# Reshaping an antibody interface on a YCII-related domain

The surface this antibody Fv covers, on a YCII-related domain-containing protein from Enterobacterales, is a patch of charged strand residues bordered by helices and loops. Every structure and outcome here reflects how a predictive model sees the interface, and none comes from an experiment.

Target sequence: MLHAITLEYAGTKHELEKYIDAHKKWLAENIKQGRVVFAGPLEDGTGGFILAHGTESAAVVEMLSDDPFVHQGLVRVEIKTIEPAICSGHFYAGWAGEAKSL

Starting Fv: VH: QVQLVQSGAEVKKPGASVKVSCKASGYTFILHFIEWVRQAPRQGLEWMGEILPLNEITRLNQKFKDRVTMTRDTSTSTVYMELSSLRSEDTAVYYCARSELGRILDYWGQGTLVTVSS VL: DIVMTQTPLSLSVTPGQPASISCRSSQSLEDDFRPNALYWYLHKPGQPPQLLIYEISNRFSGVPDRFSGSGSGTDFTLKISRVEAEDVGVYYCMQNLELPATFGGGTKVEIK

The two are predicted to dock like this:
């Protein structure tokens, strides 16, 4: 399954700056471990987006609980879990589950 | 479906304390702030503070910081707001509400009437 | 604290007619990180408050499209294009840019 995660800033710029390096380290580790597919800032500057890959929502909640931004209450979170159904032929099959490639 | 269910009405004397519970269901309890808002008779809404159940981080309205304690029990998905040193002006309906992403105070509990009288 | 001032204090509307509620903040709500921290709630008699509009202009789930929000800086507006009997209650704006979060004084909407 894929998990679409939106993080929206709830803390001040100063508070976020204290933890930004730890947050980036957390992202990098989860990308290396294969739990995060990609992450990036929202275009409007209000937060970030994370696409995670895994079998269960509980594992995603556990991963997010270790994010320094989440742990310090500096972001508000939304998680949408998706069973991939259709994907591009350019989309890596390891993330696509049972999706039909077109 | 998000649901917040609060404890029943209370009658207290000045100087006592009250502890209101708010049981949450239908969403990931530990990841989302629970807010507390009150309304005194014939008055508007007043924000009291918020708690993140993950680790009990709280942000309190400074007006109440010496008298309000917020806690949670993750095993029952319940948060608590305790208001001490009660005064007659603390007579109000106390609400808990959830916040998620940009949708602040999106789902509310039914309210808990606290009456402070001598 | 940011003071939120609502006008009018009360509004008596013929059913089917439009209504407009103004909310003004004591300081700008513009912000690079949290630019849209303005919200509208309706408190109907005998019910808890309910979210109508989040982040200035977005309708919450189940809110009819006759409700719309707009504004920027210090000036914000809630509009009801055609008031219905079920819209009776007290309307509040709220800011959540700075703590404490603060509400306006409320606007009571009645049917005449």

Binder residues are marked HC (heavy chain) or LC (light chain), unmarked residues belong to the target, and numbering is sequential along each chain. At the start, CDR-H3 lies across the target's strand residues T6, E8, R76 and E78. CDR-H1 and CDR-H2 cover the helical side around V61 and H71, while CDR-L1 reaches Y9, K13 and T46.

## 1. HC R103T/LC R34E

HC R103 forms a salt bridge with E78, and LC R34 rests against Y9, hydrogen bonding to its backbone. The double replacement is computed to be strongly unfavorable, so the starting design remains the current lead. No reliable binding mode emerges. Losing the hold on the Y9 backbone may matter, but the two changes cannot be separated.

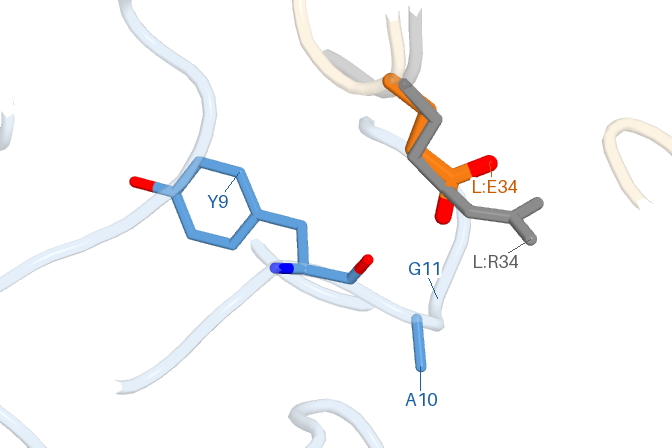
LC R34E near target Y9, A10 and G11, overlaid on the earlier pose, with the old side chain gray, the new one orange and target residues blue. These views use one predicted model apiece and draw its polar contacts as dashes; the text follows the consensus of the predictions, so the two can differ.

## 2. LC P35S

In CDR-L1, LC P35 leans on T46. With serine, predicted affinity is far lower, and the variant is dropped. The Fv cannot be placed with confidence; perhaps proline both supplies a contact and holds the loop in shape.

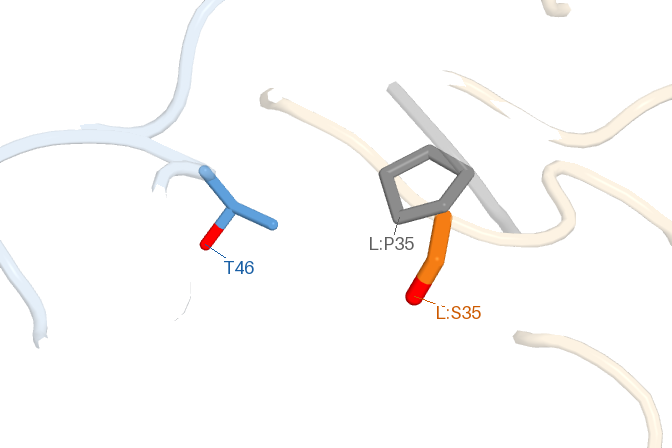
LC P35S beside target T46, overlaid on the earlier pose.

## 3. LC F33L

The ring of LC F33 contacts Y9, K13 and L16. Leucine is predicted to boost binding, and this variant becomes the current lead. It keeps Y9 and K13 but releases L16. Elsewhere, HC F33 picks up R76 and HC L101 picks up V77, while HC E35 loses its salt bridge to R76. A smaller hydrophobic group may let the whole Fv settle differently.

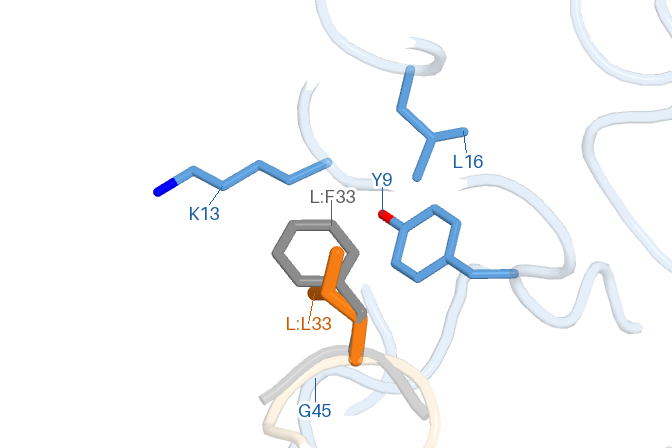
LC F33L with target Y9, K13, L16 and G45.

## 4. HC L31V

HC L31, in CDR-H1, sits against V61 on a target helix. Valine is predicted to diminish binding sharply and is not kept. The binding mode becomes uncertain, possibly because a shorter, beta-branched side chain cannot reach this hydrophobic patch.

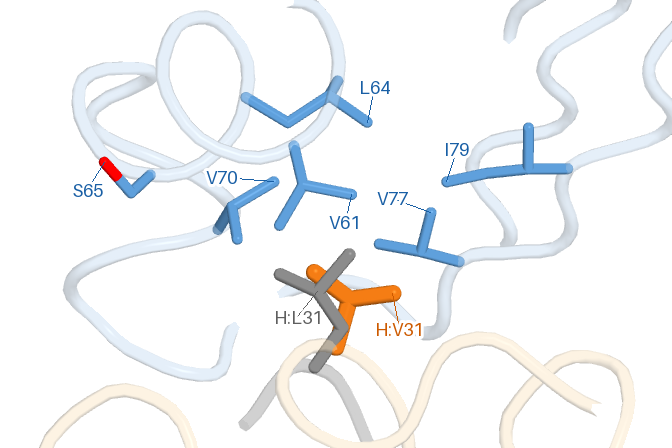
HC L31V with target V61, L64, S65, V70, V77 and I79.

## 5. HC S99Y/HC R103L

Within CDR-H3, HC S99 grazes R76. HC R103 now makes a backbone hydrogen bond to E8, with its positive charge near R76. Predicted affinity is essentially unchanged, and the current lead stands. The tyrosine packs against R76 and hydrogen bonds to E8, but the leucine finds no steady partner. HC L101 also loses V77, and HC G102 its backbone bond to E8, so gains and losses may cancel.

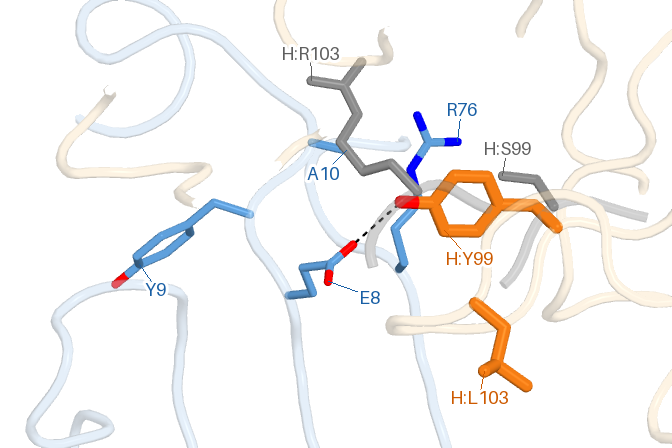
HC S99Y/HC R103L with target E8, Y9, A10 and R76.

## 6. HC E100D/HC R103S

Both original residues face like charges: HC E100 is near E78, and HC R103, bonded to E8 through its backbone, is near R76. This pair is computed to be favorable and is carried forward. The aspartate only brushes R76 and V77, and the serine has no lasting contact. HC I104 takes over from HC F33 in packing against R76. Reduced repulsion is a plausible cause, though neither replacement is tested alone.

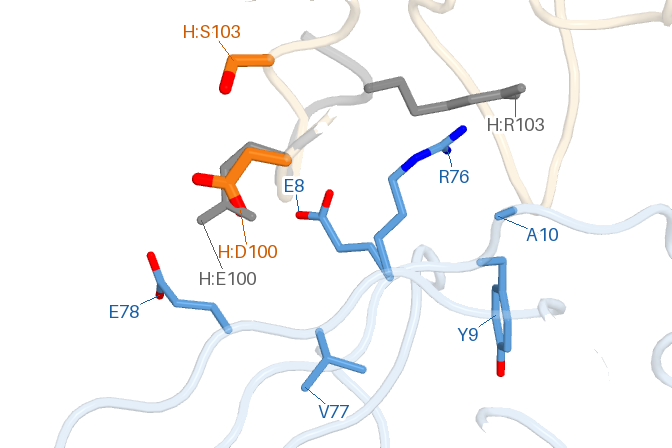
HC E100D/HC R103S with target E8, R76, V77 and E78.

## 7. HC E50D/HC N55M

In CDR-H2, HC E50 lightly touches R76, while HC N55 lies against H71 and hydrogen bonds to its backbone. Predicted affinity is much lower, so both original residues stay. The model offers no trustworthy arrangement. Methionine cannot donate the asparagine's hydrogen bond, which may explain this, although the shortened acid could contribute.

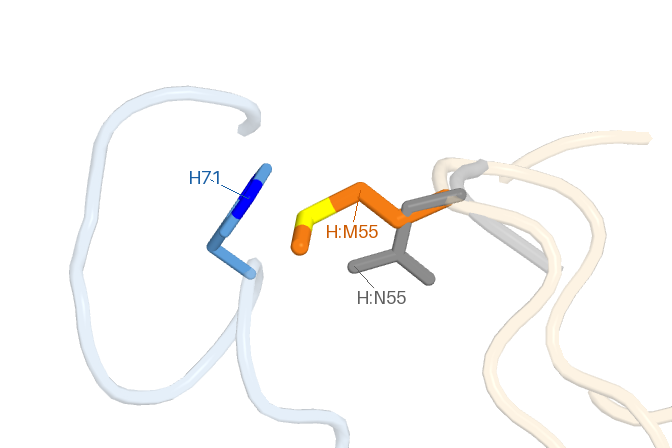
HC N55M beside target H71, overlaid on the earlier pose.

## 8. HC F33T/HC R59S

HC F33 covers G73, and HC R59 hydrogen bonds to the backbone of Q72 and G73. Together these replacements are predicted to diminish binding greatly, and are discarded. Placement of the Fv is again doubtful. Two short side chains probably cannot hold a target segment that the ring and the arginine both reach.

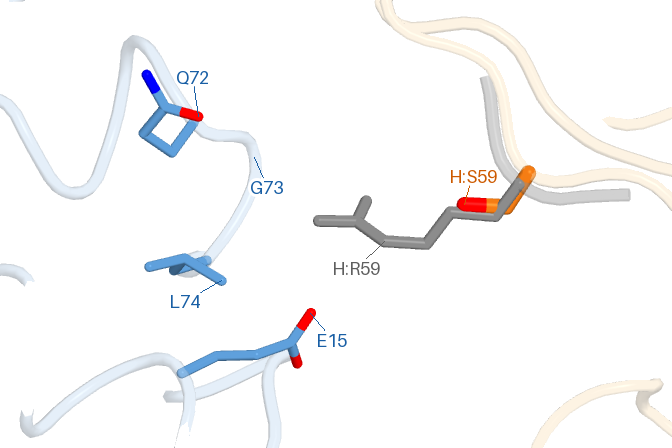
HC R59S with target E15, Q72, G73 and L74.

## 9. HC I104D/LC L33H

HC I104 lies along R76, and LC L33 contacts Y9 and K13. The variant is computed to be highly unfavorable and is set aside. Aspartate does form a salt bridge with R76, while histidine keeps K13 but loses Y9. The new ion pair may not repay the lost hydrophobic packing and the cost of stripping water from polar groups.

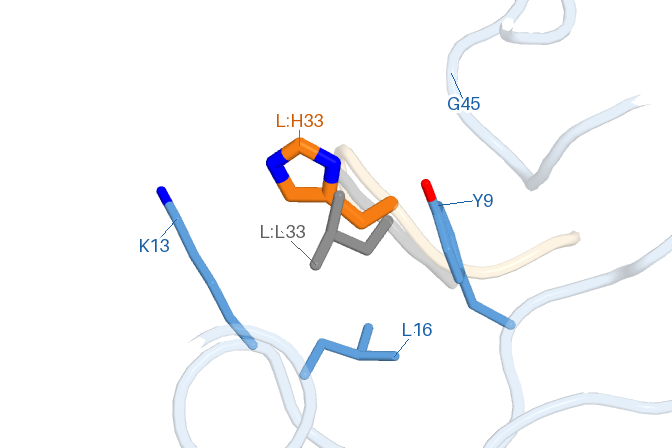
LC L33H with target Y9, K13, L16 and G45.

## 10. HC D100T/HC G102S/LC N96S

All three residues make glancing contacts: HC D100 with R76 and V77, HC G102 with E8, and LC N96, in CDR-L3, with R76. The combination is computed to be about neutral and is not adopted. Threonine still skims R76, HC S102 skims E8, and LC S96 has no steady contact. Apparently little is made or broken.

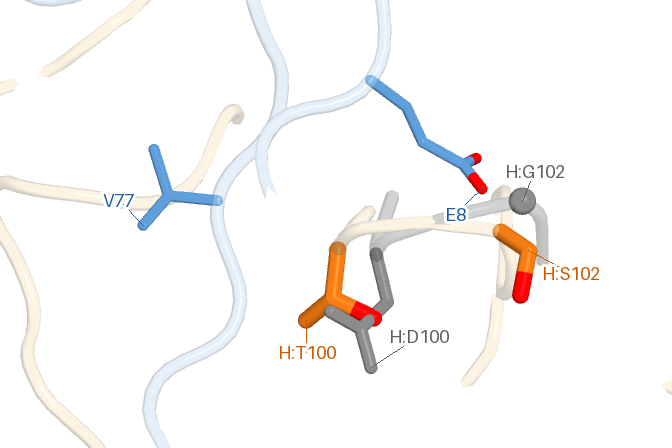
HC D100T/HC G102S with target E8 and V77.

## 11. HC L54H/LC N96M

HC L54, in CDR-H2, nestles against S65 and V70, whereas LC N96 just reaches R76. Predicted affinity is far lower, leaving the current lead in place. No dependable complex results. A polar ring may fit poorly against the helical surface, but the bulkier methionine could also be responsible.

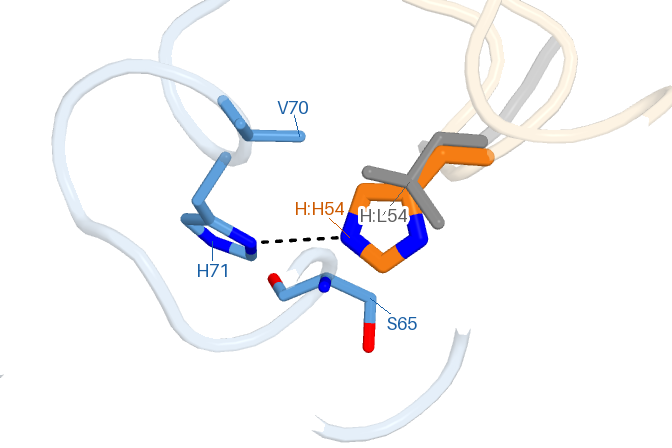
HC L54H with target S65, V70 and H71.

## 12. HC L101I/LC L33I/LC E55R

HC L101 spans T6, E8, R76, V77 and E78; LC L33 touches Y9 and K13; and LC E55, in CDR-L2, sits near the like-charged E8. Predicted binding stays about level, and the variant is not retained. Both isoleucines preserve the leucines' contacts, and the arginine forms a salt bridge with E8. LC D32 also pairs with K13, and LC R34 engages G11. The contacts do not explain why these additions bring no net gain.

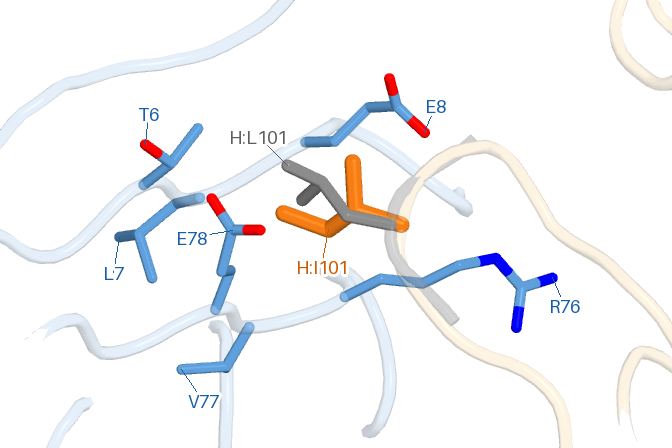
HC L101I with target T6, L7, E8, R76, V77 and E78.

## 13. HC S99P/LC L33I

HC S99 has only a marginal contact with R76, and LC L33 rests on Y9 and K13. Predicted affinity is higher, making this the current lead. Proline packs against R76, isoleucine keeps both partners, and HC S103 gains a hydrogen bond to R76. Packing is lost between HC L54 and V70, HC L101 and V77, and HC I104 and R76. Proline may organize CDR-H3 around R76, though the isoleucine's share is unknown.

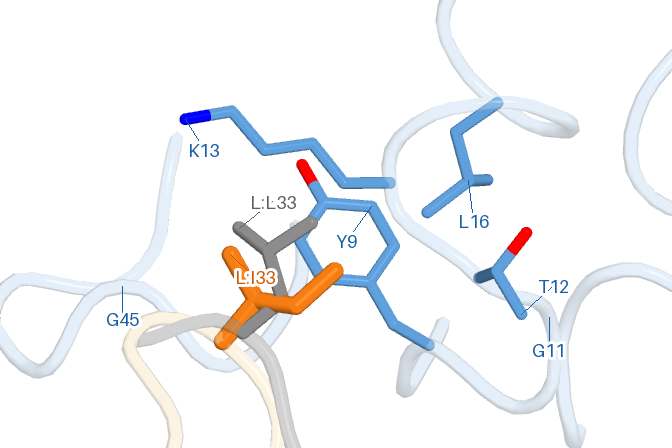
LC L33I with target Y9, G11, T12, K13, L16 and G45.

## 14. HC H32N/HC D106L/LC A37K

HC H32 brushes V77, while HC D106 and LC A37 make no steady target contact. The trio is predicted to boost binding and joins the current lead. The new side chains touch little: asparagine grazes V77, lysine grazes E8, and leucine has no stable partner. However, HC L31 gains L64 and LC R34 gains G11 and T12. The HC E35 salt bridge to R76, which comes and goes between models, is lost. The benefit may be indirect, through loop positioning or a less negative charge near the target's glutamates.

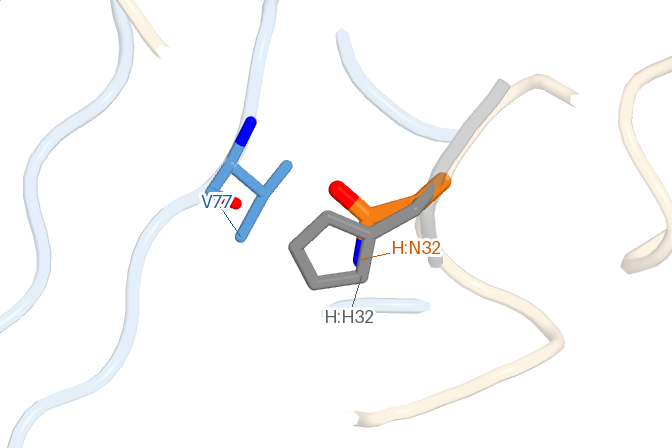
HC H32N beside target V77.

## 15. LC E30S

LC E30, in CDR-L1, has no consistent contact with the target. Predicted affinity is about the same with serine, so the glutamate stays. Serine finds no partner either, suggesting that this position contributes little.

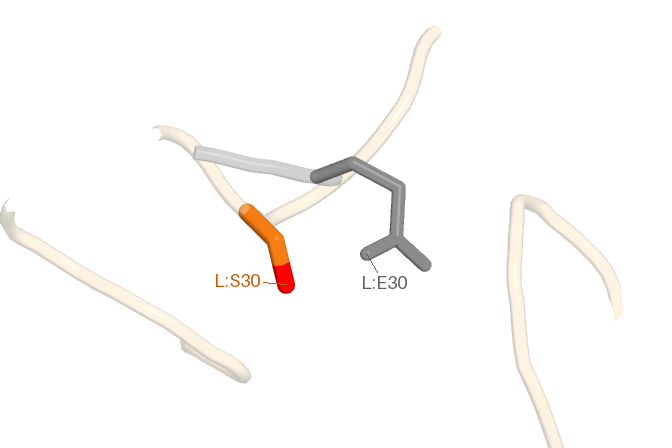
LC E30S, with no target residue close enough to draw.

## What this target wants from a binder

The best design is variant 14, whose predicted affinity is far higher than that of the starting Fv and whose interface is modelled with confidence. It carries HC H32N/HC S99P/HC E100D/HC R103S/HC D106L and LC F33I/LC A37K.

Final Fv: VH: QVQLVQSGAEVKKPGASVKVSCKASGYTFILNFIEWVRQAPRQGLEWMGEILPLNEITRLNQKFKDRVTMTRDTSTSTVYMELSSLRSEDTAVYYCARPDLGSILLYWGQGTLVTVSS VL: DIVMTQTPLSLSVTPGQPASISCRSSQSLEDDIRPNKLYWYLHKPGQPPQLLIYEISNRFSGVPDRFSGSGSGTDFTLKISRVEAEDVGVYYCMQNLELPATFGGGTKVEIK

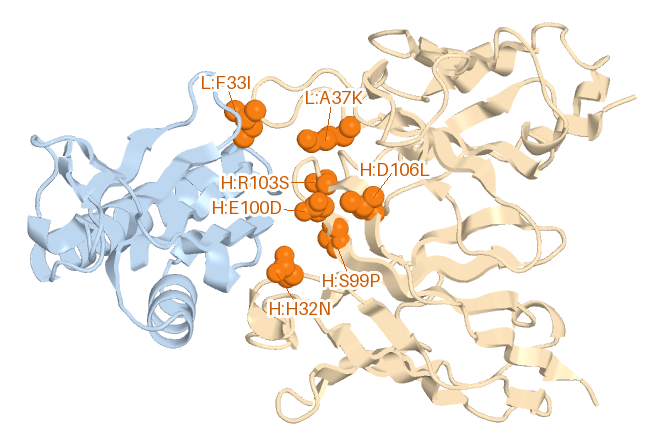
The whole final complex, with the target pale blue, the binder pale orange and side chains that differ from the start as orange spheres.

Over the charged strands, the predictions favor close packing and compact neighbors: a branched hydrophobic residue at HC 101 across T6, E8, R76 and E78, with HC P99 and HC S103 meeting R76 and a short side chain at HC 100. These preferences come from combined replacements, so individual contributions remain uncertain.

On the helical side, they favor keeping HC L31 against V61 and L64, HC L54 against S65, and the HC F33 ring over G73, with the hydrogen bond donors HC N55 and HC R59 holding the backbone from H71 to G73. On the other flank, they favor leucine or isoleucine at LC 33 against Y9 and K13, LC R34 along the loop after Y9, and LC P35 on T46.

The changes to avoid, on these predictions, are shortening HC L31, replacing LC P35 with serine, removing the donors that grip the target backbone, and making hydrophobic contact residues polar. An added salt bridge is no guarantee of higher predicted affinity.